The target was a DsrE family protein from Gammaproteobacteria.

Target sequence: MRLFSLILLLSLSSLSMADTQVDRLLEADDAPVGVVFEIIEDDDDALGWALPKVARLSAQLRKRFPELPIAVVSHGREQFGLLADEAEGLMAPIHDKAQKLRDDDIDLHVCGVHAGWDGYTPEDYPAYVDVSPSGPAQIRDYRNLGFVLIVLQGPDY

Starting minibinder sequence: QLPPPGTKAWKAKKRRMLVELLASLTPEQKAQYHRAKRAGELREYVYEVLKPRVGPELAFAIADFIV

The predicted pose of the binder on its target:
Amino acid sequence: MRLFSLILLLSLSSLSMADTQVDRLLEADDAPVGVVFEIIEDDDDALGWALPKVARLSAQLRKRFPELPIAVVSHGREQFGLLADEAEGLMAPIHDKAQKLRDDDIDLHVCGVHAGWDGYTPEDYPAYVDVSPSGPAQIRDYRNLGFVLIVLQGPDY
Amino acid sequence: QLPPPGTKAWKAKKRRMLVELLASLTPEQKAQYHRAKRAGELREYVYEVLKPRVGPELAFAIADFIV
């Protein structure tokens, strides 16, 4: 009975700034050079929502552009969810998703400067995670290569 | 006992206790958590969530530690 209303509600509730950016890329005639997703959150568990969102958006982009280079830079509090010591227990689902992204040839970076502030070194992260010397510098390097930057937004609470 | 403040061990314990708290919240409580964080009222919210679980003295100490 309310199919039109349901479609309208889904359209309004499902779109973020990141979704809108991806839609514009999908409409273009040519692929971008690449896409880099930025995650910078103040919540320690934010990879729980952010990595599935990367996976969904990456799948949309690669359905349109199968060879598209894609990377992720995580440099907020959430980056510590990828510590090797967190691979078991509560963070295991995050590591499983991150490994799947890496298996799909999506580079994963965390910030070495930020890790250092909390006493961690690159050896504290799994081998599948790249510990960049600086998250902001890693973003600038991707942008200098021509990658489109897409900053993820968290859920409305 | 808590590790000395500012050490790697201290920061790791703080992070783990916060993640455990977050994992213990219902979806509604998670939304309340984030609203309290935006309002600058997070320590009070964490205290109120923990108080019925562990009593007022320990709830206050934990809220002060992880927030």
């Amino acid at each position: 009975m309310r199919l039109f209303s349901l479609i309208l509600l889904l359209s309004l509730s499902s779109l973020s700034m990141a979704d809108t950016q991806v839609d514009r890329l999908l409409e273009a005639d040519d692929a971008p050079v690449g896409v880099v997703f930025e995650i910078i959150e103040d919540d320690d568990d934010a990879l729980g929502w952010a990595l599935p969102k990367v996976a969904r958006l990456s799948a949309q982009l690669r359905k349109r552009f199968p060879e598209l280079p894609i990377a992720v830079v995580s440099h907020g509090r959430e980056q510590f969810g990828l510590l090797a010591d967190e691979a078991e227990g509560l963070m295991a689902p995050i590591h499983d998703k991150a490994q799947k992204l890496r298996d799909d040839d999506i580079d994963l970076h965390v910030c070495g400067v930020h890790a250092g502030w909390d006493g961690y070194t690159p050896e504290d992260y799994p081998a599948y995670v790249d510990v960049s010397p600086s998250g902001p510098a890693q973003i600038r390097d991707y942008r200098n290569l021509g990658f489109v930057l897409i900053v993820l937004q968290g859920p409305d609470y | 006992q808590l590790p000395p403040p500012g050490t790697k061990a201290w920061k790791a314990k703080k992070r783990r206790m916060l993640v455990e708290l977050l994992a213990s919240l219902t979806p509604e409580q998670k939304a309340q958590y984030h609203r309290a964080k935006r309002a600058g009222e997070l320590r009070e919210y964490v205290y109120e969530v923990l108080k019925p679980r562990v009593g007022p003295e320990l709830a206050f100490a934990i809220a002060d530690f992880i927030v």

All structures and binding outcomes here are computational predictions, not measurements.

The first variant made Ala31Leu and Arg35Glu in the binder's second helix, and the modelled interface deteriorated sharply. Ala31 had rested against target Tyr157 and Arg35 had grazed it, but neither replacement held a steady contact. Leucine may have been too bulky, or glutamate unwelcome near an acidic surface. The starting design remained the current lead.

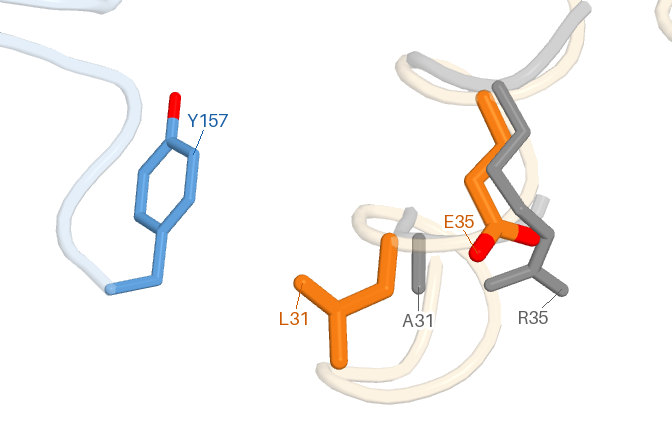
Ala31Leu and Arg35Glu near target Tyr157, with old side chains in gray, new ones in orange and target residues in blue. Each close-up shows one of several predicted models, with close polar atoms joined by dashes; only those that persist from model to model count as bonds in the text.

With Leu22Lys in the first helix and Val54Ile in the third, the modelled interface improved. Leu22 had lain against target Asp45; lysine kept that contact and added a salt bridge, while binder Lys30 lost its own bridge to Asp45. Position 54 had no steady target contact either way. An amine suits a carboxylate better than a hydrocarbon does, although the substitutions were not tested separately. Both were carried forward in the current lead.

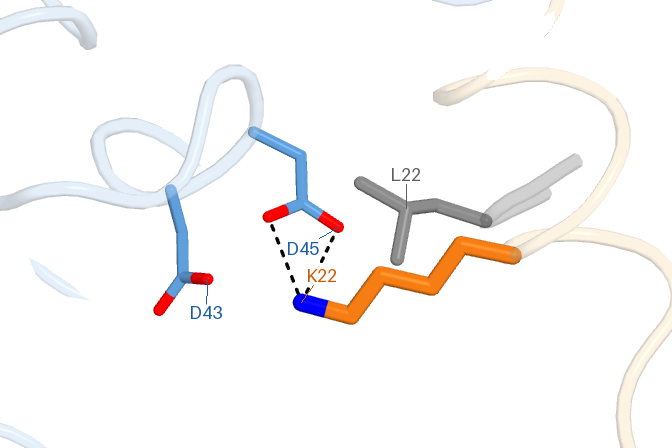
Leu22Lys beside target Asp43 and Asp45.

His34Ile and Arg35Val, in the second helix, caused a large deterioration in the modelled interface. Isoleucine still met target Tyr157, as histidine had, but valine lost arginine's light touch on that ring. The contacts explain little here; two adjacent β-branched residues may have strained the helix.

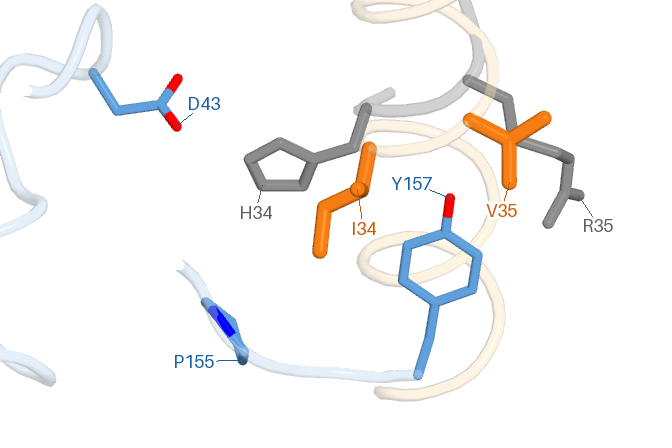
His34Ile and Arg35Val with target Asp43, Pro155 and Tyr157.

When Lys11Met and Arg16Phe were placed in the first helix, the modelled interface deteriorated severely. Methionine stayed against target Asp118 but lost lysine's salt bridge to it and hydrogen bond to the target's Trp117 backbone. Phenylalanine traded arginine's bridge with target Glu86 for contact with target Leu90. Removing two positive charges from an acidic interface was a plausible cause.

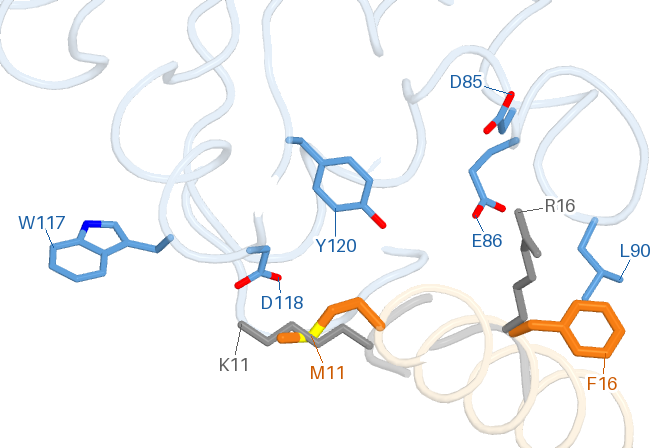
Lys11Met and Arg16Phe with target Glu86, Leu90, Trp117 and Asp118.

The next variant paired Val19Trp with Glu20Asp in the first helix, and the modelled interface deteriorated. Val19 had sat on the target's hydrophobic Leu90 and Met91. Tryptophan left Leu90 and spread onto target Asp44, Asp45, Phe80, Gly81 and Glu86, and binder Arg15 lost its salt bridge to Glu86. The binder's shorter Asp20 scarcely reached target Leu90, on which glutamate had rested. The large ring touched more of the target but may have crowded out a useful charge pair.

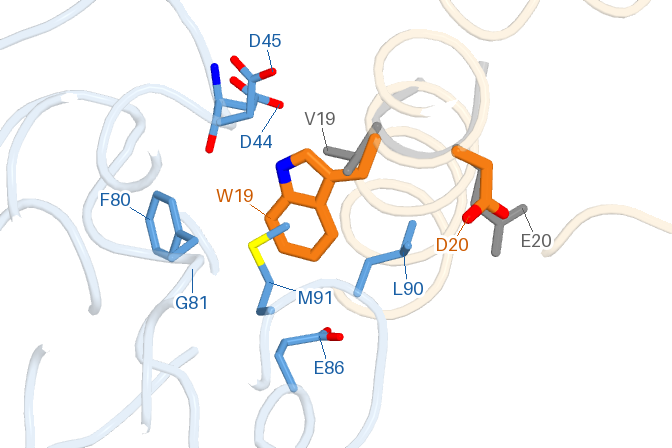
Val19Trp and Glu20Asp among target Asp44, Asp45, Phe80, Glu86, Leu90 and Met91.

Glu20Leu together with His34Tyr brought a steep deterioration in the modelled interface. Leucine kept the contact with target Leu90, and tyrosine added a hydrogen bond to target Asp43. Elsewhere, binder Arg15 lost its hydrogen bond to target Tyr120, and binder Lys11 switched backbone partners from target Trp117 to Asp118. The local contacts looked reasonable, so the cost may have come from a shift of the first helix.

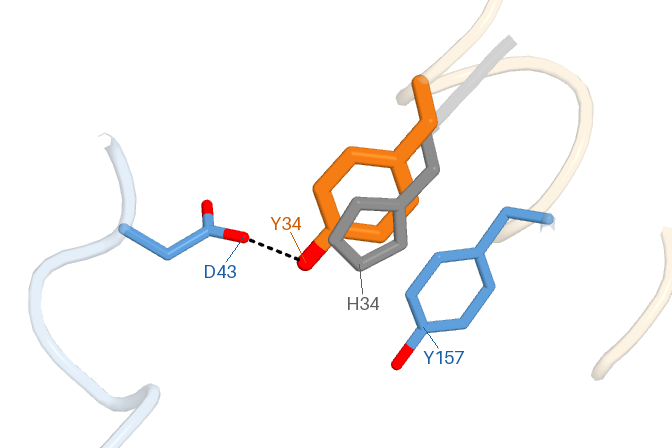
His34Tyr beside target Asp43 and Tyr157.

After Ala12His and Ala23Trp, the modelled interface deteriorated greatly. Histidine formed a hydrogen bond to target Tyr120, which alanine had only brushed. Tryptophan lay on target Leu90 as Ala23 had, but binder Val19 lost its hold on that leucine. Larger side chains may have kept the first helix from seating closely.

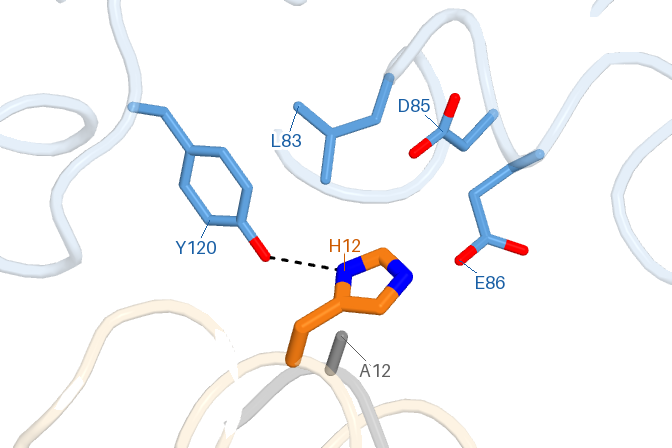
Ala12His with target Leu83, Asp85, Glu86 and Tyr120.

Combining Lys30Arg with His34Tyr in the second helix made the modelled interface deteriorate. Arginine only skimmed target Asp45 and Tyr157, from a position that had lacked a steady contact. Tyrosine again bonded to target Asp43, while binder Lys37 lost its salt bridge to target Asp42. Neither variant carrying this added hydrogen bond matched the current lead.

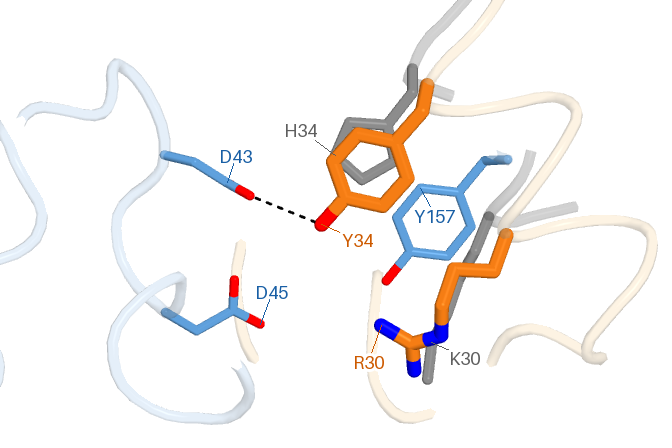
His34Tyr and Lys30Arg near target Asp43, Asp45 and Tyr157.

A variant with Lys22Arg and Ala31Gly showed a large deterioration in the modelled interface. Arginine bridged both Asp43 and Asp45 of the target, where lysine had bridged only Asp45, but binder Arg15 came away from target Phe80. Glycine, like alanine, hardly touched target Tyr157. Arginine may have pulled the binder out of position, or glycine may have loosened the second helix.

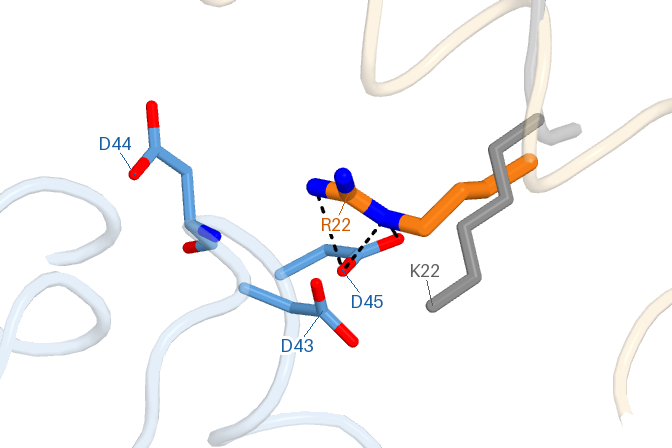
Lys22Arg beside target Asp43, Asp44 and Asp45.

Lys11Phe with Arg16Lys left the modelled interface essentially unchanged, and the current lead was kept. Phenylalanine lay against target Asp118 without lysine's salt bridge or its hydrogen bond to the target's Trp117 backbone. The binder's new Lys16 had no steady partner in place of target Glu86. Binder Lys8, however, gained a backbone hydrogen bond with target Tyr120 and settled against target Asp124, which may have offset these losses. This pair fared much better than Lys11Met with Arg16Phe, perhaps because the ring fitted position 11 or because position 16 stayed positive.

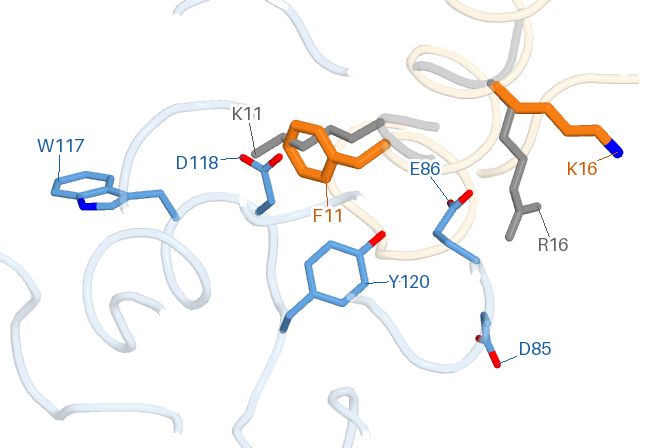
Lys11Phe and Arg16Lys with target Asp85, Glu86, Trp117, Asp118 and Tyr120.

Lys22Arg was then paired with Ala31Leu, and the modelled interface deteriorated sharply. Arginine once more bridged target Asp43 and Asp45, binder Arg15 again left target Phe80, and leucine found no steady partner. The repeated pattern suggested that arginine at 22 shifted the binder unfavorably, though Ala31Leu had also appeared in an earlier variant that fared poorly.

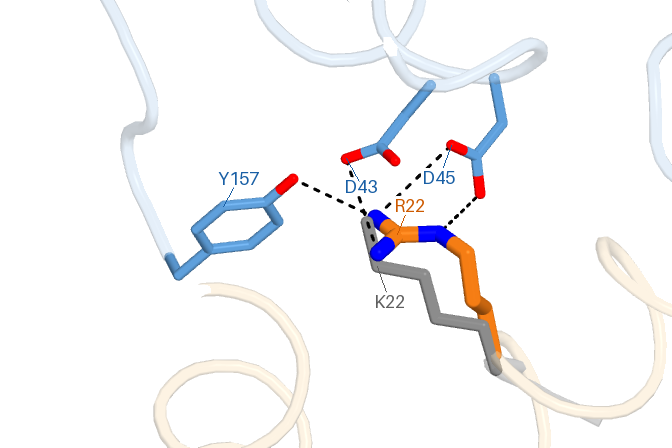
Lys22Arg with target Asp43, Asp45 and Tyr157.

With Lys8His and Val19Tyr in the first helix, the modelled interface deteriorated severely. The binder could not be placed on the target with confidence, so the new contacts were unknown. Lys8 had lain along target Gly119 and Tyr120 and formed a salt bridge with target Asp124, a pairing that the shorter, mostly neutral histidine would struggle to keep. Tyrosine may also have been too large for valine's place on target Leu90 and Met91, as tryptophan had seemed to be.

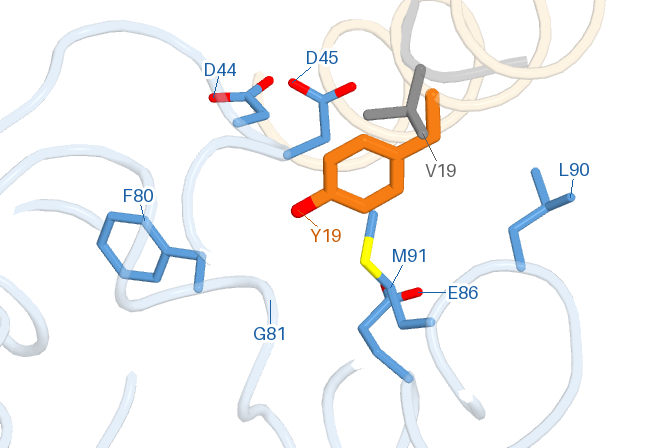
Val19Tyr near target Asp44, Asp45, Phe80, Glu86, Leu90 and Met91.

Leu18Ile and Ala23Pro, also in the first helix, made the modelled interface deteriorate greatly. Isoleucine only grazed target Asp44, just as leucine had, while proline lost alanine's contact with target Leu90. Proline lacks the backbone amide hydrogen that helical hydrogen bonding needs, so a distorted helix was a likely cause, although the two substitutions were not separated.

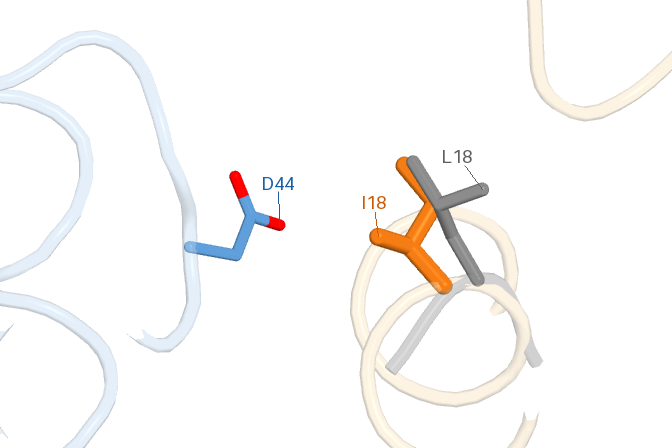
Leu18Ile beside target Asp44.

When Lys11Phe was combined with Leu18Arg, the modelled interface improved. Leucine had hardly reached target Asp44, whereas arginine formed a salt bridge with it, despite coming close to the like charge of target Arg77. Phenylalanine again rested on target Asp118 without lysine's polar contacts, and binder Lys8 again gained its backbone hydrogen bond with target Tyr120. Binder Arg16 also bonded to the backbone of target Asp85. The new charge pair at 18 was a plausible source of the gain, though it was never tried alone. Both substitutions were carried forward in the current lead.

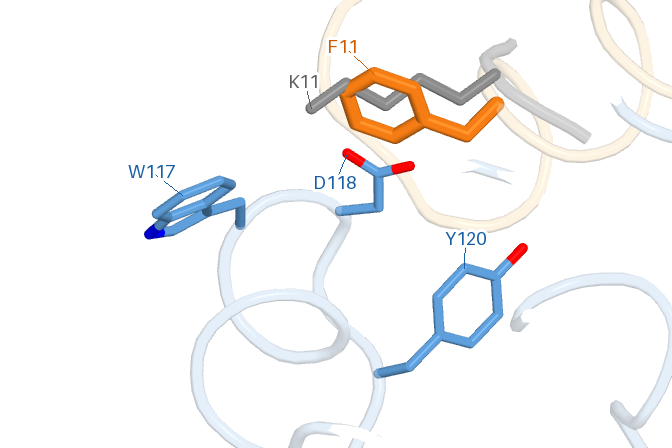
Lys11Phe with target Trp117, Asp118 and Tyr120.

The reversion Phe11Lys, made with Ala59Gly in the fourth helix, produced no appreciable change in the modelled interface. Lysine recovered its salt bridge to target Asp118 and its hydrogen bond to the target's Trp117 backbone, while binder Lys8 lost the backbone bond with target Tyr120. Position 59 had no steady target contact before or after. The two arrangements around position 11 seemed to be an even trade, which pointed to Arg18 as the main reason for the preceding gain. The current lead kept Phe11 and Ala59.

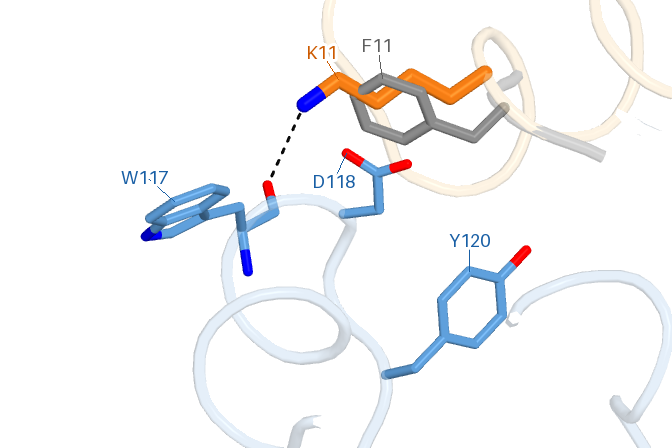
Phe11Lys beside target Trp117, Asp118 and Tyr120.

Lys8Tyr and Arg18Lys led to a steep deterioration in the modelled interface. No reliable placement emerged, so only the old contacts could guide an explanation. Tyrosine could not have replaced the salt bridge between binder Lys8 and target Asp124. Lysine at 18 kept the positive charge, but with less reach toward target Asp44 than arginine. Either substitution, or both, may have cost the binder an anchor.

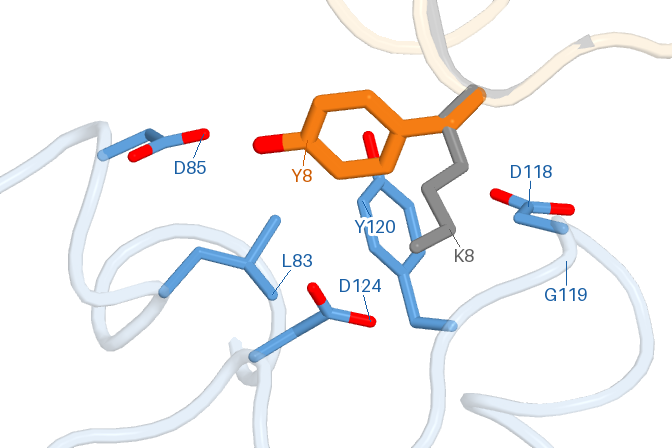
Lys8Tyr, with the variant laid onto the earlier design's pose, near target Asp118, Gly119, Tyr120 and Asp124.

With Phe11Lys and Glu20Arg, the modelled interface stayed about level, and neither substitution was adopted. Lysine restored its polar contacts with target Trp117 and Asp118, and binder Lys8 again gave up its backbone bond with target Tyr120. The binder's Arg20 only brushed target Leu90, where glutamate had rested, and its Arg16 lost the hydrogen bond to target Asp85. Extra positive charge thus brought no evident benefit, perhaps because arginine at 20 found no acidic partner.

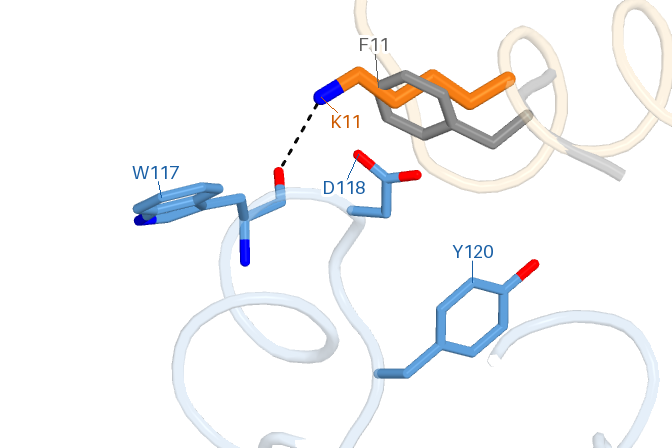
Phe11Lys near target Trp117, Asp118 and Tyr120.

A variant carrying Ala12Ile and Arg16Asn saw the modelled interface deteriorate sharply. Arginine had held a salt bridge with target Glu86 and a hydrogen bond to the target's Asp85 backbone; the short, neutral asparagine merely skimmed Glu86. Isoleucine made only glancing contact with target Asp85 and Tyr120, and binder Lys8 lost its backbone bond with Tyr120. Losing the charge at 16 was a likely cost, in line with the phenylalanine and lysine variants there, though added bulk at 12 may have contributed.

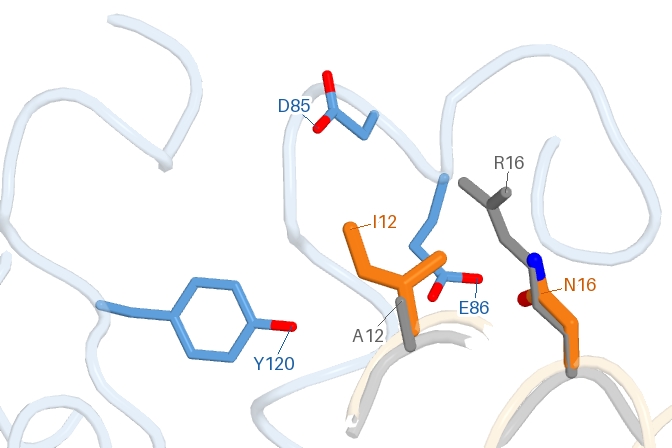
Arg16Asn and Ala12Ile with target Asp85, Glu86 and Tyr120.

After Lys8His and Phe11His, the modelled interface deteriorated. Histidine at 8 stayed on target Tyr120, kept the backbone bond with it and added a hydrogen bond to the target's Gly119 backbone, but lost the salt bridge to target Asp124. Histidine at 11 met target Asp118, as phenylalanine had, and also touched Tyr120. Since position 11 had accepted quite different side chains, the missing charge at 8 was the likelier cause.

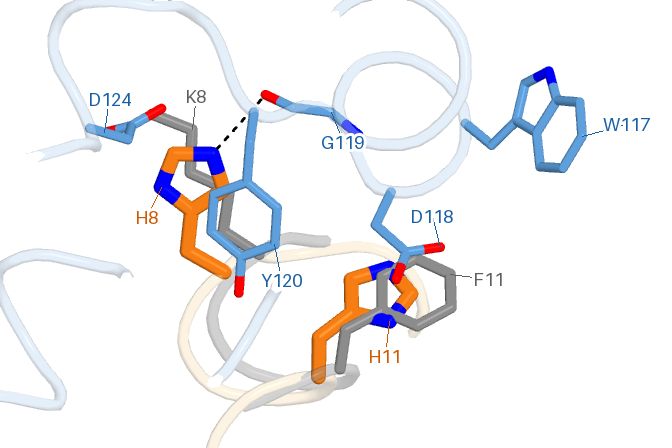
Lys8His and Phe11His with target Trp117, Asp118, Gly119, Tyr120 and Asp124.

The best design overall carried Lys11Phe, Leu18Arg, Leu22Lys and Val54Ile. Its modelled interface was greatly improved over that of the starting design and was predicted with confidence.

Final minibinder sequence: QLPPPGTKAWFAKKRRMRVELKASLTPEQKAQYHRAKRAGELREYVYEVLKPRIGPELAFAIADFIV

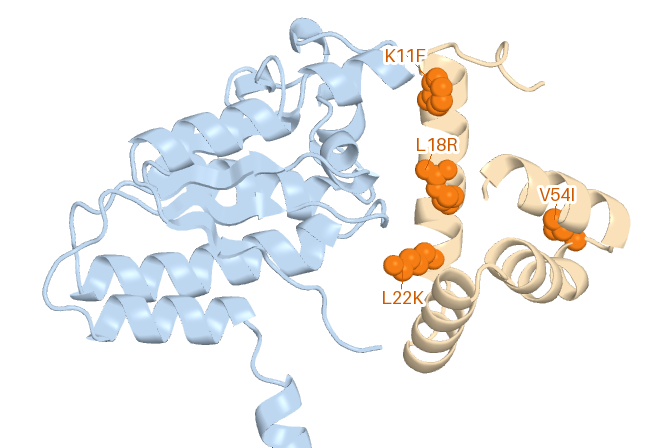
The final complex, with the target in pale blue, the binder in pale orange and the side chains that differ from the start as orange spheres.

Against this target, the predictions favored a first helix that set positive side chains opposite particular acids: binder Lys8 with target Asp124, Arg15 and Arg16 with target Glu86, Arg18 with target Asp44, and Lys22 with target Asp45. Both improvements included replacing a leucine beside an aspartate with a basic residue. Binder Arg15, which was never varied, also held target Phe80 and Tyr120, and every variant that cost it one of its partners fared worse. Compact side chains were favored at binder Val19 and Ala23, over the target's Leu90 and Met91 patch, and at Ala12. Position 11 accepted either phenylalanine or lysine. On the second helix, the best design kept His34 against target Tyr157 and Lys37 bridging target Asp42 and Asp43.

The predictions disfavored variants that removed the positive charge at binder position 8 or 16, added bulk at 12, 19, 23 or 31, or placed arginine at 22, proline at 23, or tyrosine or isoleucine at 34. Because the substitutions came in pairs, these preferences remain inferences. Extra contacts were no guarantee of better predicted binding, especially when they came at the expense of those the first helix already made.